Substitutions in a nanobody designed against a DNA repair methyltransferase

The target was a protein, or possibly one domain of it, annotated as a methylated-DNA--protein-cysteine methyltransferase from the Terrabacteria group. Its site comprised several helices and neighbouring loops, with both nonpolar and charged side chains.

Target sequence: MDGAGFQGRVAAAVAAIPPGTVSTYGEVAVEAGFTTGASRAVGNVLQRVEGLPWWRVVTASGRLVPGLEERHAQLLRAEGVALSAGRVGLPGARRPASSARPPAGEHR

Starting nanobody: QVQLQESGGGLVQAGGSLRLSCAASGNIFSNYVVGWYRQAPGKEREFVAGILRENTSYADSVKGRFTISRDNAKNTVYLQMNSLKPEDTAVYYCAAFRPSGGPSYWGQGTQVTVSS

This is the structural model for those sequences.
Amino acid sequence: MDGAGFQGRVAAAVAAIPPGTVSTYGEVAVEAGFTTGASRAVGNVLQRVEGLPWWRVVTASGRLVPGLEERHAQLLRAEGVALSAGRVGLPGARRPASSARPPAGEHR
Amino acid sequence: QVQLQESGGGLVQAGGSLRLSCAASGNIFSNYVVGWYRQAPGKEREFVAGILRENTSYADSVKGRFTISRDNAKNTVYLQMNSLKPEDTAVYYCAAFRPSGGPSYWGQGTQVTVSS
């Protein structure tokens, strides 16, 4: 194990995300051997370590990186990841029917 | 706490250029996306450009005319605006966001007015 530090474990977890899939910051933290409370620190590693597939990491709600949404979406679409209302639909995400489904006027 | 201050706005003729600056208090730009947004009277605030490290993103309406850049030594982000059009008239805001989430920070805005 090269270094065994938080940064090295996060980098390995992110590098292992297959093309066309995504993980959340919290899932990466857990995969790296920490808790979901380390999500901010995962984001810092993604900014610090060059060459990681950072676009495969999104928030728990599927939100893209603010201020880079177009670039982020471009990279995800190039790998076949679908976006809905500017977000990635997450298979493990809790989908509260009453709170996550806006009134019919937002359906498109 | 992050404080952002925009500068460089003003009145310019169509076809002209301006450079906006966003200076931050504290040394935080390495961990934040910095973006420019604008709001014309009666319109919603819209994205213009964003930067984090070597990654940039632009609204389609400004691609090829505007360039976002960063000077880490000065803790400052710039928006070079070339080939300005009257429809670029707006208050321009600098904002900072963490990619992973959390509070956003916004400057006070600087007016850009492009006359024909």

Residues are numbered sequentially along each chain, without an antibody numbering scheme. All structures and binding effects were computed, and however plausible, none was measured. Each mutant was built on the running best, initially the starting nanobody.

1. G50D replaced a CDR2 glycine that lay just within reach of target G67 and L68. The variant was predicted to perform far worse than the running best. No reliable binding pose emerged, perhaps because a charged side chain could not fit so close to this target loop.

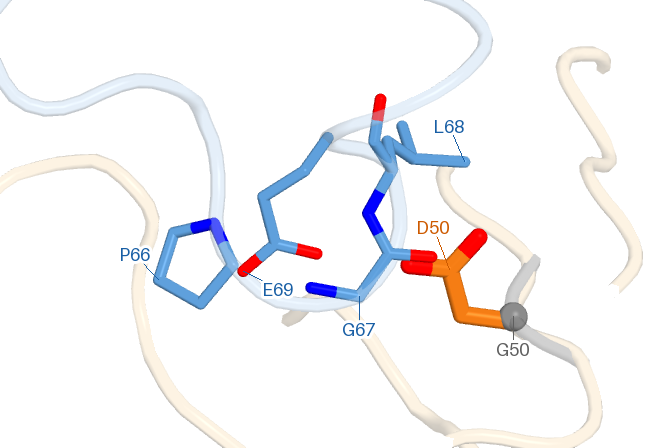
G50D overlaid on the earlier pose near target residues 66 to 69, with the old side chain in gray, the new one in orange and the target's residues in blue. The close-ups each come from a single predicted structure, whose polar contacts are dashed; the text counts only contacts that most of the models share.

2. N31A shortened a CDR1 asparagine that made a backbone hydrogen bond with target Q47. The substitution enhanced predicted affinity and was carried forward. A31 lost that bond and only grazed target N44, while binder S57 gained a hydrogen bond to target E70. The benefit may have been indirect, since the local contacts did not explain it.

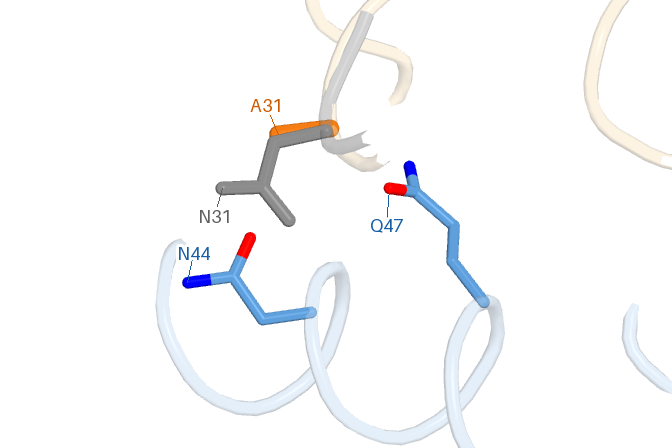
N31A beside target N44 and Q47.

3. F97R exchanged a CDR3 phenylalanine that rested against target P66. The model indicated impaired binding. Arginine kept the contact, but its flexible, charged side chain was probably a poorer partner for proline than an aromatic ring.

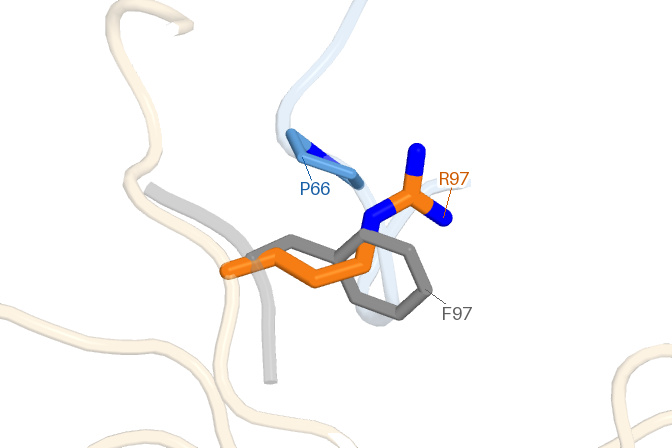
F97R beside target P66.

4. N55K altered a CDR2 asparagine lying against target W54 and L68. Judged against the running best, it conferred greatly diminished predicted binding. The complex could not be modelled with confidence; lysine may have been too long, and its charge unwelcome near target R71.

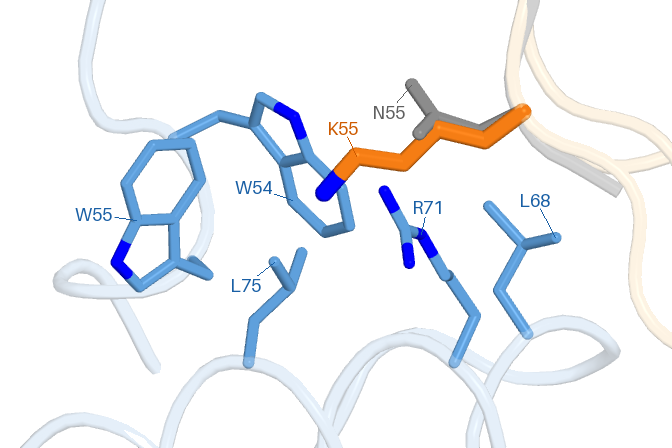
N55K overlaid on the earlier pose near target W54, L68 and R71.

5. N55E put a negative charge at the same position, beside target W54 and L68. Under this substitution, computed binding was far worse. Again there was no dependable pose. With both charges disfavored, length or the cost of burying any charge seemed a likelier cause than its sign.

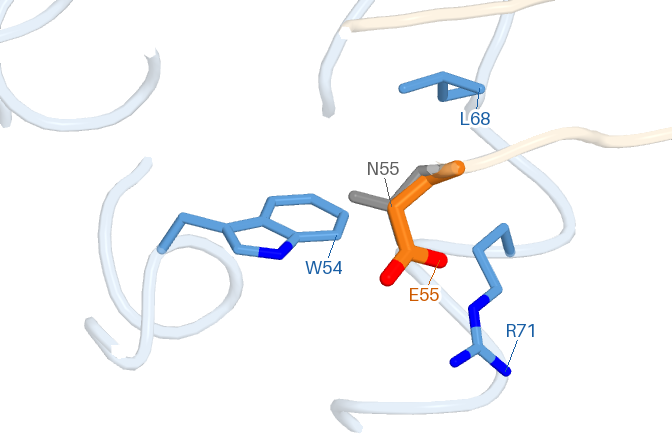
N55E overlaid on the earlier pose near target W54, L68 and R71.

6. R53I removed a CDR2 arginine that lay against target Q47, hydrogen-bonded to its backbone and formed a salt bridge with target E50. Predicted binding was far worse than that of the running best. The pose became uncertain, plausibly because an isoleucine side chain can make neither polar interaction.

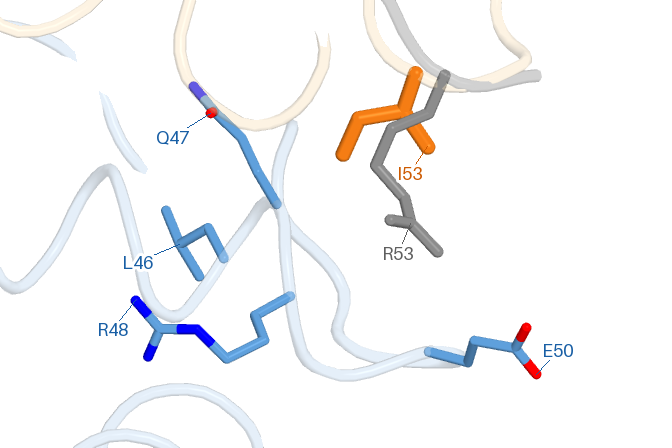
R53I overlaid on the earlier pose near target L46, Q47 and E50.

7. N55S placed a small, neutral residue where asparagine met target W54 and L68. In the model, this variant performed far worse than the running best. It yielded no trustworthy pose. Neither excess length nor charge applied to serine, so the three substitutions together suggested a need for asparagine's particular size and amide group.

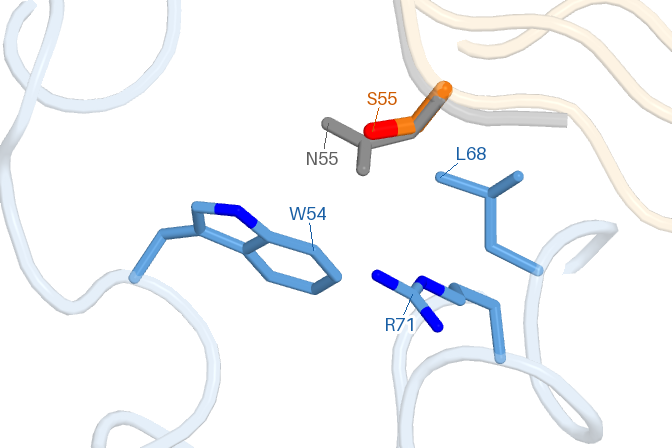
N55S near target W54, L68 and R71.

8. F97K replaced the aromatic ring on target P66 with lysine. The substitution sharply reduced predicted affinity. Unlike arginine, lysine left the pose unresolved. Both results were consistent with a preference for a flat, nonpolar partner, which arginine's planar end might partly imitate.

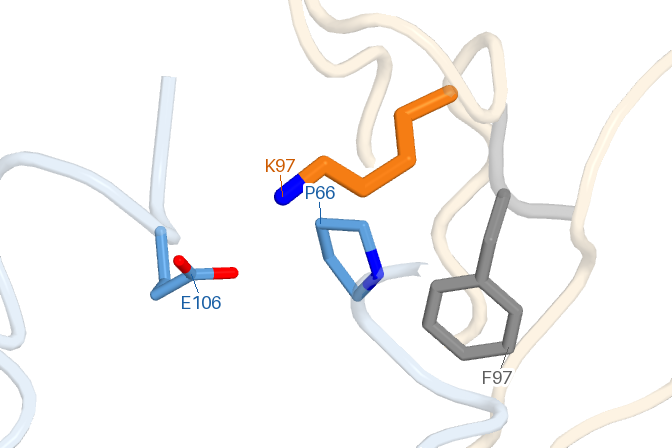
F97K near target P66 and E106.

9. L52N changed a CDR2 leucine that contacted target Q47 and L68. The computed result was severely impaired binding. No convincing pose was found, probably because asparagine, though similar in size, offered a polar amide to a nonpolar contact.

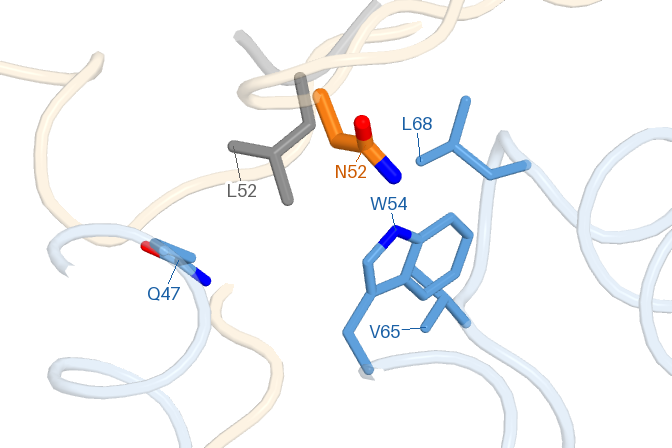
L52N overlaid on the earlier pose near target Q47, W54, V65 and L68.

10. L52T put a shorter, branched residue in place of the same leucine, against target Q47 and L68. Relative to the running best, it conferred much weaker predicted binding. This pose was also unreliable, supporting the inference that target L68 needed a sizeable hydrophobic neighbour.

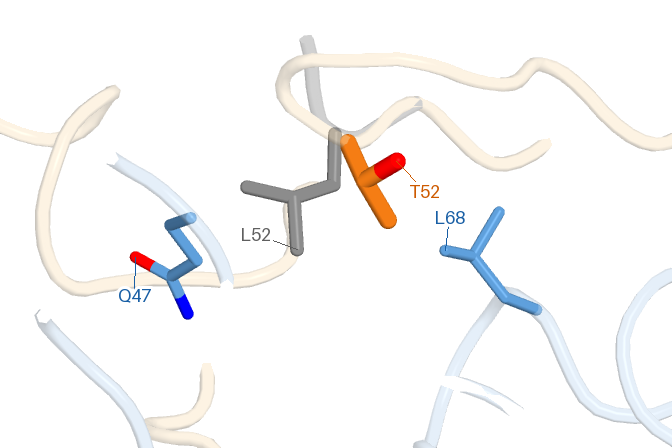
L52T overlaid on the earlier pose near target Q47 and L68.

11. Y58D replaced a CDR2 tyrosine in marginal contact with target E70. Under Y58D, modelled binding was far worse. Aspartate remained at the fringe of E70, and binder E54 now lay close to target E50. Repulsion within these acidic pairs may have contributed, as may the loss of the ring's support for the binder's own fold.

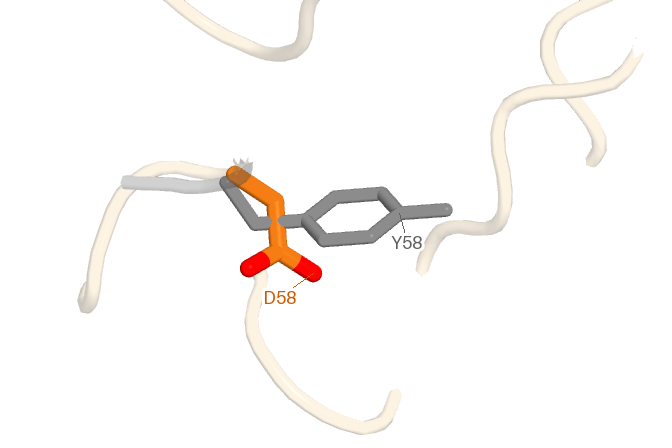
Y58D, with no target residue close enough to be drawn.

12. S100D changed a CDR3 serine lying against target Y25. Predicted binding was better than that of the running best, and the substitution was retained. D100 touched target Y25, R40 and G43 and formed a salt bridge with R40. Binder N55 gained a hydrogen bond to target R71, and binder R98 one to the backbone of R40, although binder P99 lost its packing against target Q47. The acid probably eased the proximity of the positively charged R98 and R40.

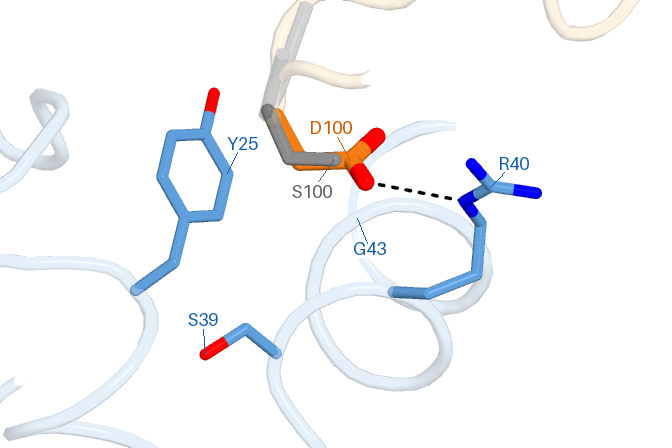
S100D among target Y25, S39, R40 and G43.

13. R53W put tryptophan in place of the arginine that bonded to the backbone of target Q47 and paired with target E50. The variant was predicted to perform far worse than the running best. It could not be placed with confidence. As with isoleucine, a largely nonpolar side chain seemed ill-suited to reaching the target's backbone with a hydrogen bond.

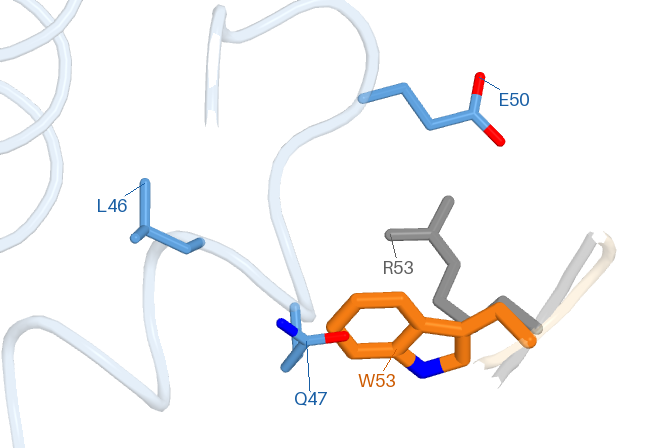
R53W overlaid on the earlier pose near target L46, Q47 and E50.

14. P99Q replaced a CDR3 proline that contacted target V65 and made a backbone hydrogen bond with target Y25. The substitution greatly reduced computed affinity. Glutamine kept both interactions and added contact with target Q47, but the pose shifted. The contacts alone did not explain the loss, though an amide may have been poorly accommodated beside V65.

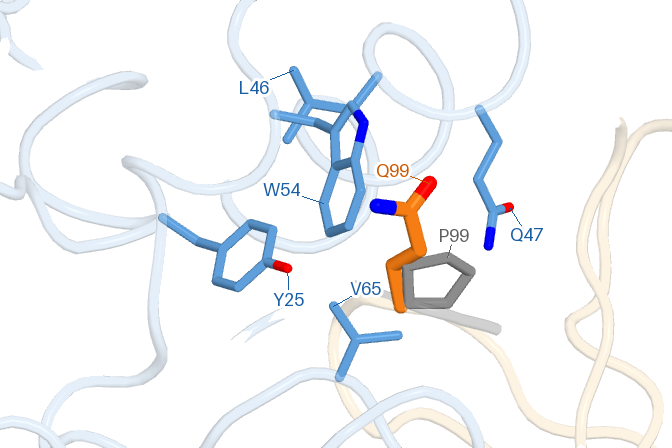
P99Q near target Y25, Q47 and V65, with the old binder overlaid on the new pose.

15. P99M placed methionine at the same position, where proline met target Y25 and V65. The model indicated improved binding, and this mutant became the running best. M99 made backbone hydrogen bonds with target Y25 and Q47 and nestled among target L46, Q47, W54 and V65. Binder A31 gained a backbone hydrogen bond with Q47, while binder L52 lost contact with it. Since glutamine is of similar length, methionine probably owed its advantage to being nonpolar in a largely hydrophobic pocket.

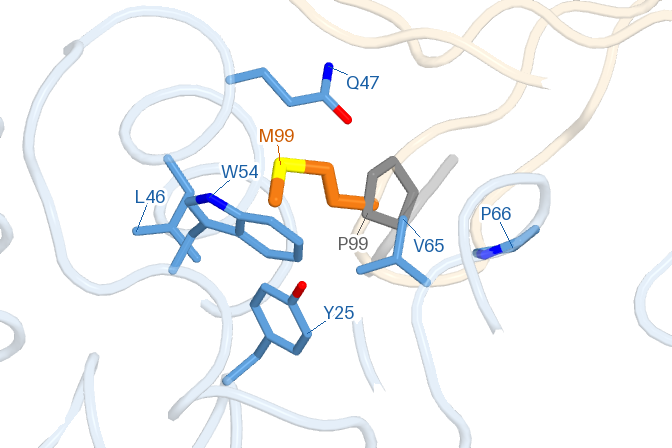
P99M among target Y25, L46, Q47, W54 and V65.

16. D100I replaced the aspartate, which by then contacted only target Y25. Judged against the running best, it conferred diminished predicted binding. Isoleucine touched target Y25, S39 and T59, but binder R98 lost its hydrogen bond and packing with target R40, and binder M99 its backbone bond with Y25. Even without its salt bridge, aspartate seemed to have helped hold CDR3 in place.

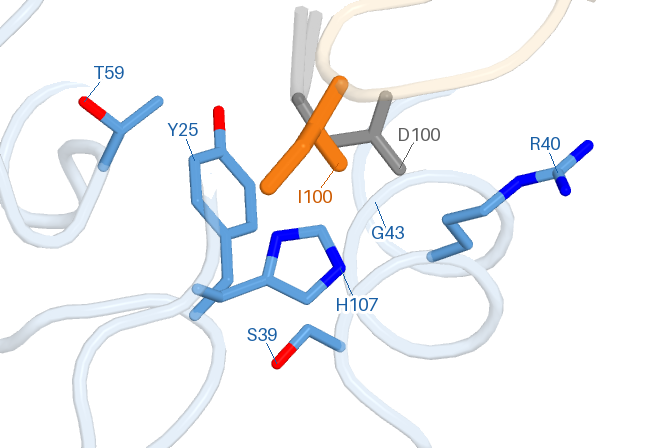
D100I near target Y25, S39, R40 and T59.

17. R53Q changed the arginine, which now hydrogen-bonded to the backbone of target L46 and Q47 and lay against target E50 without a salt bridge. Predicted binding was essentially unaffected, and the running best was kept. Glutamine preserved these contacts and added a bond to the backbone of target V49. Elsewhere, binder Y32 replaced A31 in bonding to Q47, binder L52 reached target W54, and binder V33 and N55 lost contact with target G67 and L68, respectively. In this background, hydrogen bonding to the backbone appeared to matter more than positive charge.

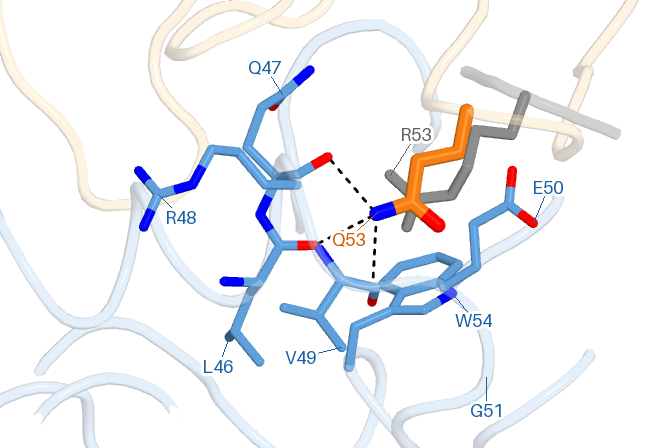
R53Q near target L46, Q47, V49 and E50.

The overall best design carried N31A, S100D and P99M. Its interface was modelled with confidence, and its predicted binding was far better than that of the starting nanobody.

Final nanobody: QVQLQESGGGLVQAGGSLRLSCAASGNIFSAYVVGWYRQAPGKEREFVAGILRENTSYADSVKGRFTISRDNAKNTVYLQMNSLKPEDTAVYYCAAFRMDGGPSYWGQGTQVTVSS

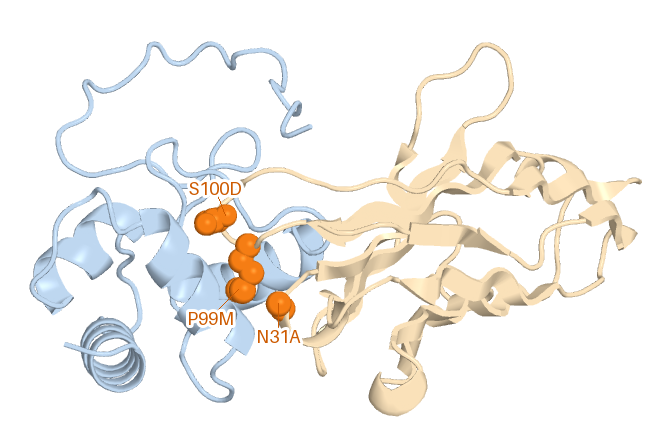
The final complex, with the target in pale blue, the binder in pale orange and the side chains that differ from the start as orange spheres.

The predictions favored an interface carried mainly by CDR2 and CDR3. In CDR3, they favored methionine at binder position 99 in the pocket formed by target L46, Q47, W54 and V65, phenylalanine at 97 against target P66, and aspartate at 100 near target Y25 and R40. In CDR2, they favored leucine at 52 against target L68, asparagine at 55 beside target W54, L68 and R71, and a long hydrogen-bond donor, arginine or glutamine, at 53 for the backbone of target L46 and Q47. Alanine was preferred to asparagine at 31 in CDR1. The changes to avoid were aspartate at 50 or 58, small polar residues at 52, bulky hydrophobic residues at 53, charged residues or serine at 55, positive charge at 97, glutamine at 99 and isoleucine at 100.